# Reshaping a minibinder against a LexA DNA-binding domain protein

The target was the LexA repressor DNA-binding domain-containing protein from a Deltaproteobacteria bacterium.

Target sequence: MKGSESTELKVLPPLTKRQAECLTYLFDYFSERRYYPTQREITRQMNLKTNSAATFLEPLYRKGYLKKEPGRSRNINLTTSALEKLRLMGKIKKG

Starting minibinder: SFDELFKLFSKMKKEELESLKSMFSKYYSRYKEAARNGDPIARRNLDMVSSTYGQIMTLILIAIMQKEAAQQ

Predicted starting complex, target first:
């Protein structure tokens, strides 16, 4: 009797439109490059007047879409729950 | 490297990728449980395993999503 432990998929709190755009950008960037963008690149992509990528990253960490590894200060990783949500939302990119 | 892993995943069938994803998810869950229960090897390696798991799962899901897009 297994399969009931199919990954710790959690219902994540909703994102604002801009937070979802940032999450999509992070996913698309990694899909192409195999590493995540710098905060400066995020700032430019989100068309921000100041270096305020943390405005989008902190809510993504807090809401469970991203995680930081213990002992690492700059380690962006999408969580499994975030990836499955993107899959269900139909955020599909050509490979 | 992760590029080589992604090339392998891209050649696999979607059903095989779904099975692989499920197996990695179960392995990671058991690894976390072993670390919680005091297994010294699991506790020592948990940070590295968590990071590697997240990156591999991302690649597997990208490959699956590309195949789903091609079916539409």
């Amino acid at each position: 009797m297994k399969g009931s432990e199919s990954t710790e998929l959690k219902v994540l709190p909703p994102l604002t439109k801009r937070q979802a755009e940032c999450l999509t950008y992070l996913f698309d960037y990694f899909s192409e490059r195999r590493y995540y963008p710098t905060q400066r690149e995020i700032t430019r992509q989100m068309n921000l007047k100041t270096n305020s990528a943390a405005t989008f990253l902190e809510p993504l960490y807090r809401k469970g879409y991203l995680k930081k590894e213990p002992g690492r200060s700059r380690n962006i990783n999408l969580t499994t729950s975030a990836l499955e949500k993107l899959r269900l939302m139909g955020k599909i990119k050509k490979g | 490297s992760f590029d080589e892993l992604f090339k392998l995943f891209s050649k696999m069938k979607k059903e095989e990728l779904e099975s692989l994803k499920s197996m990695f998810s179960k392995y990671y869950s058991r690894y976390k449980e072993a670390a919680r229960n005091g297994d010294p090897i699991a506790r020592r390696n948990l940070d590295m395993v968590s990071s590697t798991y997240g990156q591999i799962m991302t690649l597997i899901l990208i490959a699956i999503m590309q195949k789903e897009a091609a079916q539409q």

All the structures and changes in binding discussed here were computed, not measured.

## 1. K21D, Q55E and Q72E

The first step combined K21D, Q55E and Q72E, and the calculation disfavored it. In the parent, the best design so far, Lys21 on helix 2 formed a salt bridge with the target's Glu84. Aspartate may have turned that attraction into repulsion, but the variant could not be placed reliably on the target, and the other substitutions may have contributed.

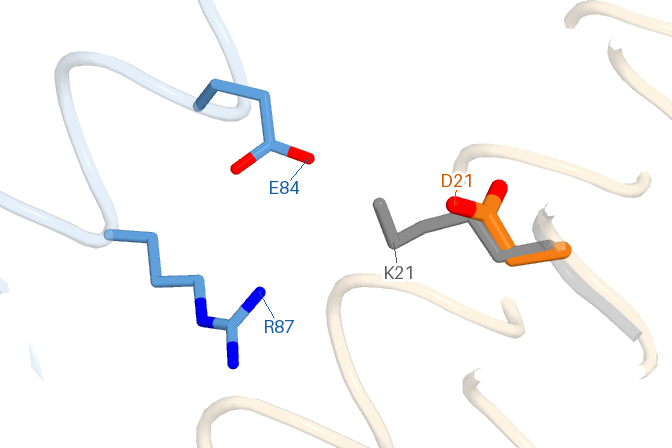
K21D laid onto the parent's pose, with the old side chain gray, the new one orange, and target residues Glu84 and Arg87 blue. Each close-up shows one of several predicted models, with close polar atoms joined by dashes; the description keeps to bonds found in a majority of the models.

## 2. D47S and Y53F

D47S with Y53F, both on helix 3, left the prediction about level, so the starting design remained the parent. Serine rested against the target's Pro70 just as aspartate had, and phenylalanine, like tyrosine, only grazed the target's Thr80. Apparently neither the aspartate's charge nor the tyrosine's hydroxyl was doing much here.

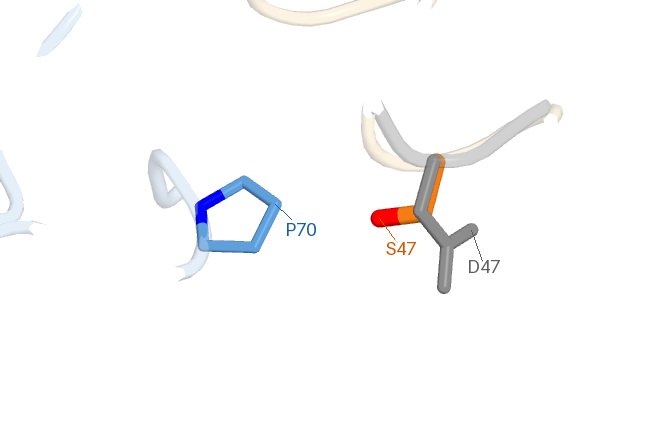
D47S beside target Pro70, with the parent laid onto the new pose.

## 3. K21Y, K32R and Q66E

Next came K21Y, K32R and Q66E, which were disfavored. No dependable pose emerged, so we can reason only from the parent. Arginine could in principle have kept Lys32's salt bridge to target Glu8, and the binder's Gln66 had no lasting contact. Tyrosine, however, could not replace Lys21's charge opposite target Glu84, making it a plausible suspect.

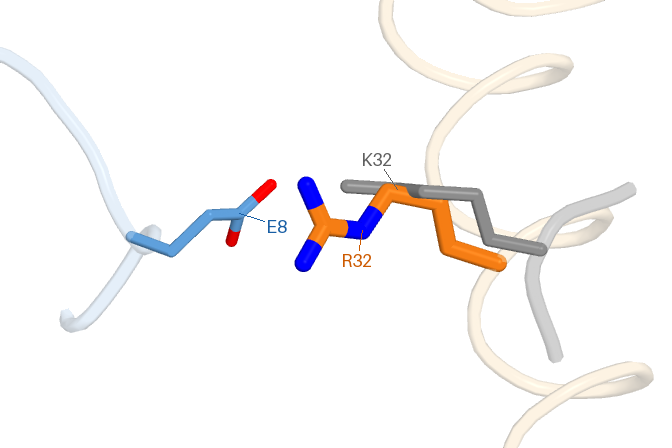
K32R shown with Glu8 of the target.

## 4. D47R, S50Q and M65K

The calculation disfavored D47R, S50Q and M65K together, and left the variant's placement uncertain. On the parent's helix 3, Met65 lay against the target's Phe27 and Arg87. Lysine would have brought a positive charge to a partly hydrophobic site that already held one, although its effect was not separated from the others.

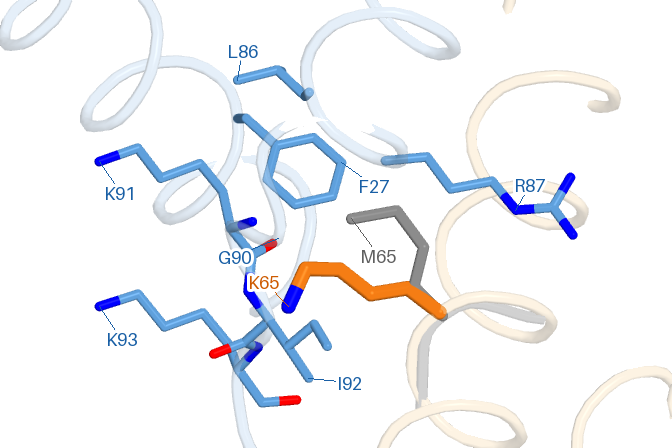
M65K laid onto the parent's pose, among target residues including Phe27, Leu86, Arg87 and Lys91.

## 5. S50T

On its own, S50T made no appreciable difference to the prediction and was not kept. The binder's Ser50 had only brushed target Lys67. With threonine, the pose shifted and the position had no consistent partner, so that faint contact seemed dispensable.

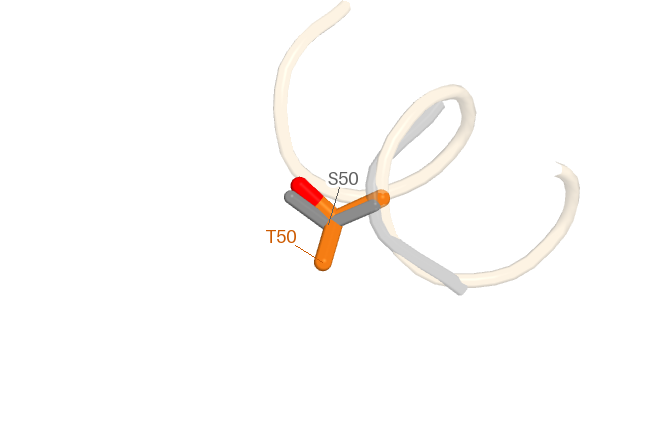
S50T with the parent laid onto the new pose and no target residue near enough to draw.

## 6. L61F

The single substitution L61F was strongly favored, and this design became the parent. Consider what each side chain could reach from helix 3. Leucine had leaned on the target's Leu83, whereas phenylalanine spread across Thr80, Leu83, Glu84 and Arg87 of the same target helix. The broad, flat ring probably covered the nonpolar parts of those side chains more fully.

Elsewhere, the binder's Tyr28 and Ser50 gained hydrogen bonds to target Lys67, while its Lys14 came near the similarly charged target Lys91. With nothing else substituted, we can credit the net gain to L61F.

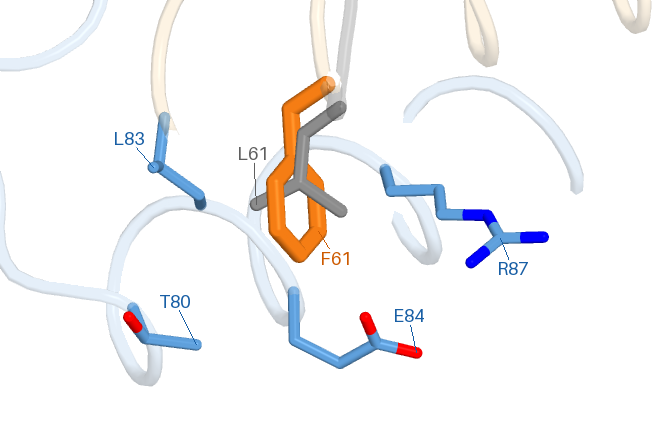
L61F with target residues Thr80, Leu83, Glu84 and Arg87.

## 7. Y53R

Y53R, made on this new parent, was disfavored. Locally, it merely traded a glancing contact with target Thr80 for another with target Glu69. The cost may have lain farther away: although the binder's Gln55 gained a backbone hydrogen bond to target Asn77, the hydrogen bonds to target Lys67 disappeared, as did the packing of binder Asp47 against target Pro70.

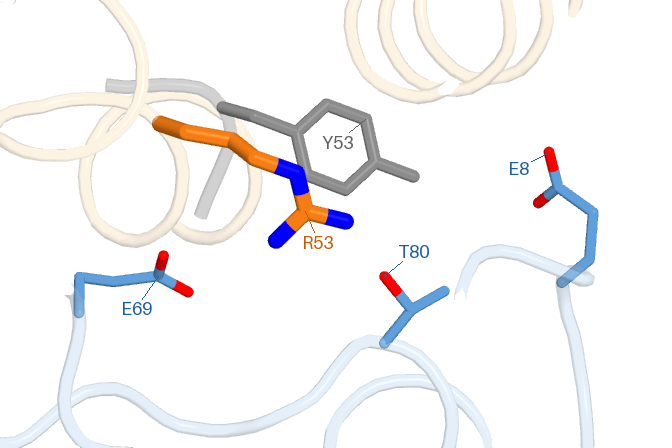
Y53R with the target's Glu8, Glu69 and Thr80.

## 8. S29R

The calculation was essentially indifferent to S29R, and the parent stayed. Ser29, on the binder's helix 2, had skimmed the target's Ser6 and Glu8. You might expect arginine to pair with that glutamate, but it found no stable contact. An opposite charge nearby did not guarantee a salt bridge.

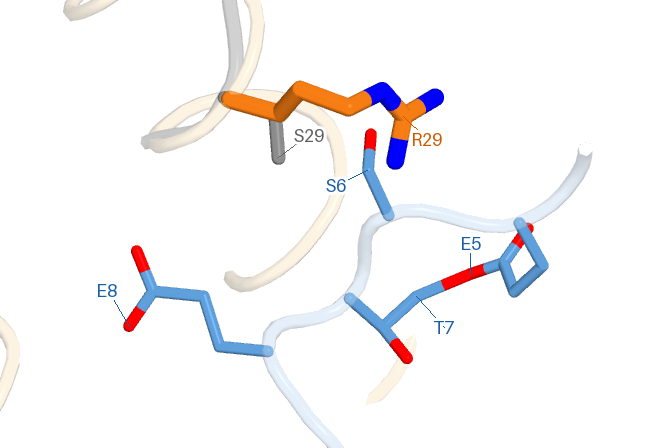
S29R with the target segment from Glu5 to Glu8.

## 9. S29Y and T58S

Pairing S29Y with T58S was disfavored. The tyrosine did not engage the target, which directs our attention to helix 3. There Thr58 had sat against the target's Phe30 and Leu83; serine kept the former and hydrogen-bonded to target Tyr36, but lost the latter. The binder also gained a hydrogen bond to target Thr80 and lost Ser50's to target Lys67. Threonine's methyl group may have been worth more than the new polar contacts.

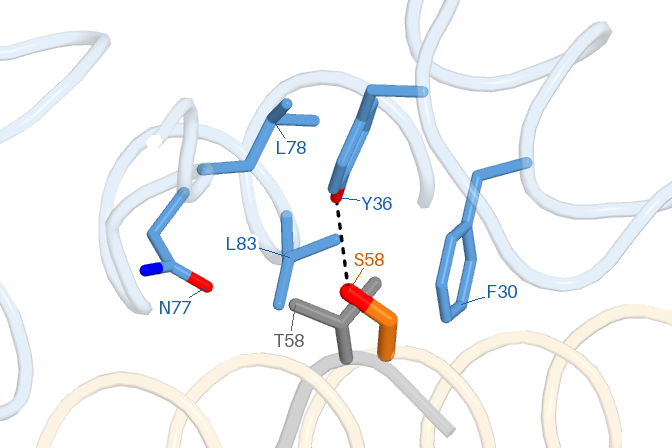
T58S among target residues Phe30, Tyr36, Asn77, Leu78 and Leu83.

## 10. F2L, S50N and Q55N

This step introduced F2L, S50N and Q55N; the calculation favored it, and all three were carried forward. On helix 1, Leu2 settled against target Arg34, which phenylalanine had hardly reached. On helix 3, Asn55 lay against target Phe30, whereas glutamine had only grazed target Asn77. The binder's Asn50 gave up serine's hydrogen bond to target Lys67. Better packing plausibly outweighed that loss, but no substitution was tested alone.

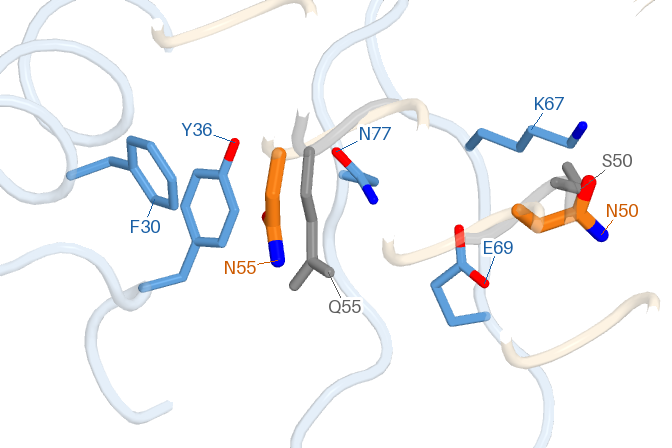
S50N and Q55N with target residues Phe30, Tyr36, Lys67, Glu69 and Asn77.

## 11. N45L and F61S

N45L with F61S was strongly disfavored. Binder position 45 had no regular partner before or after, while Ser61 kept only a faint touch on the target's Thr80 and Leu83. The binder shifted, picking up contacts near the target's C-terminus but losing the salt bridges from its Glu18 and Lys21 to target Arg87 and Glu84. Removing the ring had probably removed an anchor.

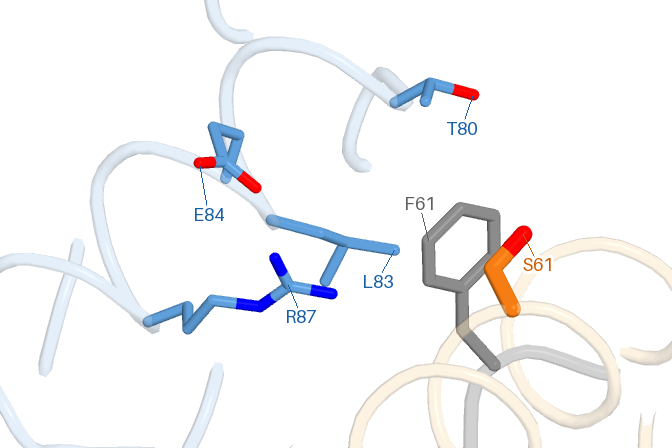
F61S opposite the target's Thr80, Leu83, Glu84 and Arg87.

## 12. D3I, K21I and M57P

The calculation heavily disfavored D3I, K21I and M57P. The isoleucines erased salt bridges to the target's Arg34 and Glu84 and made no lasting contacts of their own. Proline, which lacks a backbone amide hydrogen, may also have strained helix 3 a turn from the binder's Phe61. New packing between binder Ile62 and target Phe30 did not compensate.

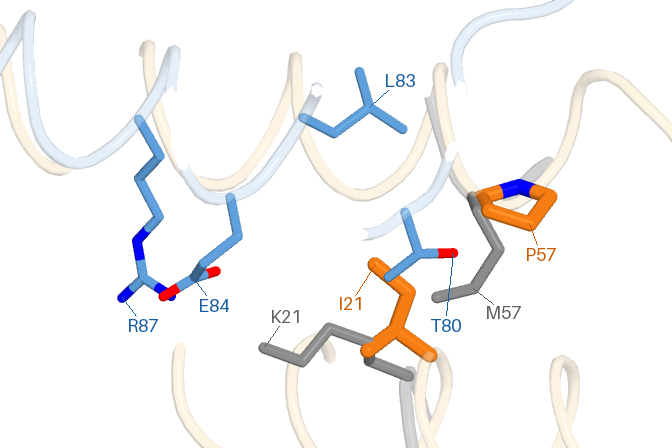
K21I and M57P with target residues Thr80, Leu83, Glu84 and Arg87.

## 13. S51L, M57I and L59D

Together, S51L, M57I and L59D were disfavored by a wide margin. The binder's Asp59 gained a salt bridge to target Arg34 but surrendered leucine's packing against target Phe30. Meanwhile, binder Leu2 and Asp3 lost their hold on that same arginine, suggesting that the new bridge displaced existing contacts. S51L also removed a backbone hydrogen bond to target Asn77, while binder position 57 stayed peripheral.

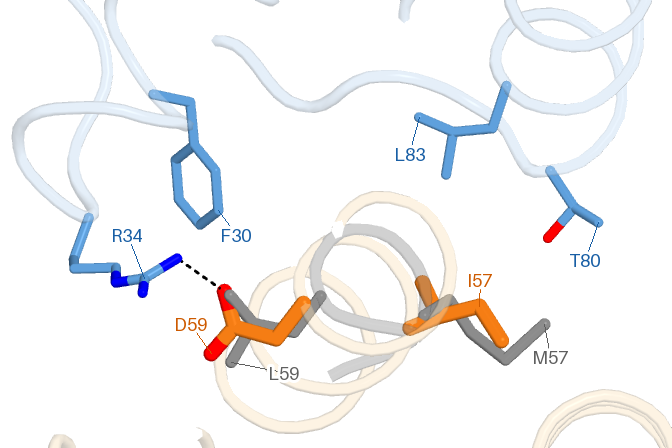
L59D and M57I with the target's Phe30, Arg34, Thr80 and Leu83.

## 14. K32E and D47E

K32E and D47E were favored as a pair, and both passed into the parent. By now, Lys32 on helix 2 had no regular partner, and reversing its charge produced a salt bridge with target Lys67. The binder's Glu47 left target Pro70 and only brushed target Glu69, while its Asn50 gained a backbone hydrogen bond to target Asn77. The new bridge offered an appealing explanation, though K32E was never tried alone.

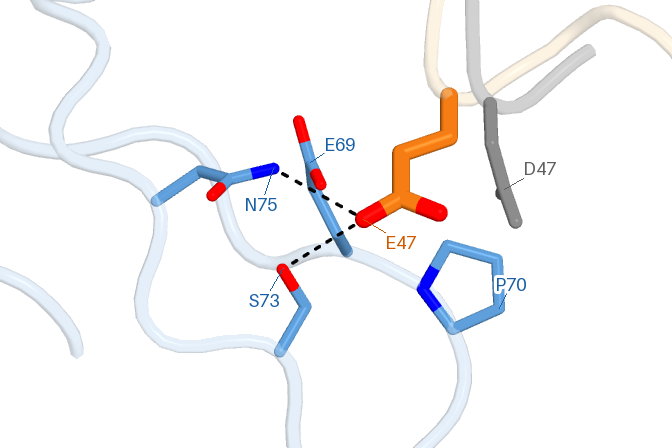
D47E with target residues Glu69, Pro70, Ser73 and Asn75.

## 15. E18D, L46F and F61W

The combination of E18D, L46F and F61W was strongly disfavored. Tryptophan covered the same target residues as phenylalanine, and binder position 46 stayed out of contact. The shorter Asp18 lost the bridge to target Arg87; the bridges to target Glu84 and Lys67 went too, along with binder Asn50's backbone hydrogen bond. Reduced reach, a bulkier ring, or both could have been responsible.

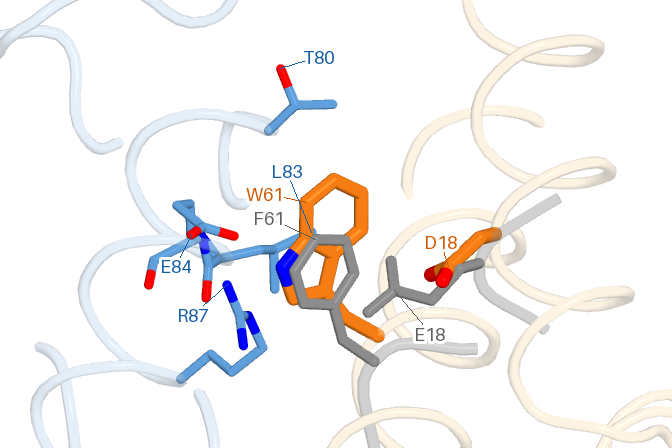
F61W and E18D with Thr80, Leu83, Glu84 and Arg87 of the target.

## 16. E18Q, N55M and F61V

With E18Q, N55M and F61V, the design was sharply disfavored. Val61 retained only Leu83 from the target patch that the ring had covered, and neutral Gln18 could not form a salt bridge with target Arg87. The binder's Met55 still met target Phe30, but its Tyr53 and Ile64 lost contacts with target Thr80 and Arg87, respectively. Lost packing and lost charge pairing probably both mattered.

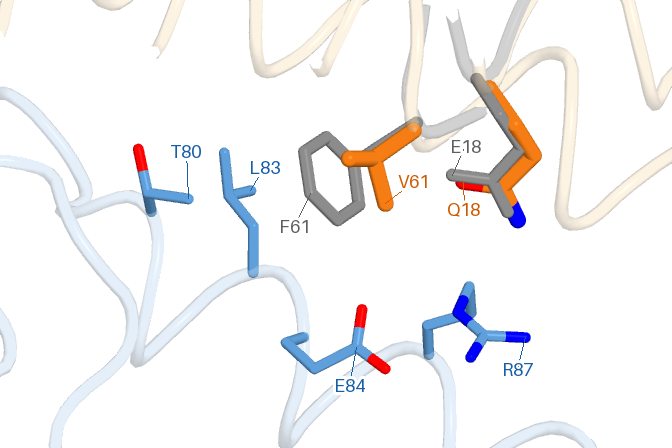
F61V and E18Q shown with target Thr80, Leu83, Glu84 and Arg87.

## What this target wanted from a binder

The best design came from step 14 and carried F2L, K32E, D47E, S50N, Q55N and L61F. The calculation strongly favored it over the start and modelled its interface with confidence.

Final sequence: SLDELFKLFSKMKKEELESLKSMFSKYYSRYEEAARNGDPIARRNLEMVNSTYGNIMTLIFIAIMQKEAAQQ

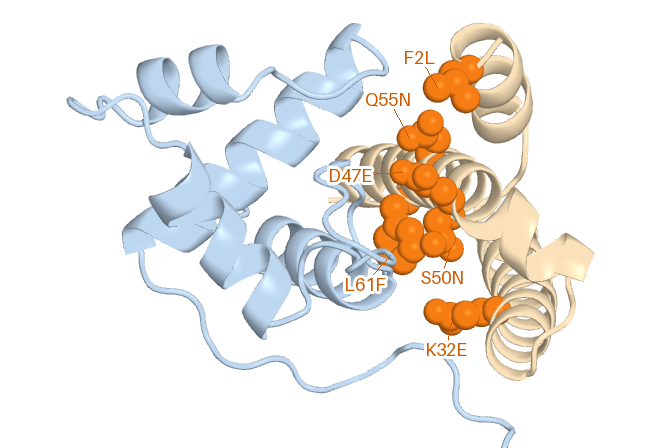
The final complex, with the target pale blue, the binder pale orange, and side chains that differ from the start as orange spheres.

What should we take away? Most clearly, the predictions favored phenylalanine at binder position 61, lying across the target's Thr80, Leu83, Glu84 and Arg87. Leucine did much less well in a direct comparison; serine, valine and tryptophan appeared only in strongly disfavored combinations. Along the same binder helix, Asn55, Thr58, Leu59, Ile62 and Met65 supplied a largely nonpolar surface for the target's Phe27 and Phe30.

Around that core, the favored designs matched charges. Acidic binder residues at 3, 18, 32 and 68 met the target's Arg34, Arg87, Lys67 and Lys91, while binder Lys21 paired with target Glu84. The binder's hydrophobic Leu2 and Phe6 rested against target Arg34, and its polar Asn50 and Tyr53 hydrogen-bonded to target Asn77 and Thr80.

The cautions came mostly from combined substitutions and were therefore less certain. In the binder, the predictions favored keeping Glu18 and Lys21, preserving Thr58's methyl group, and avoiding arginine at 53, charge at 59 or 65, and proline within helix 3.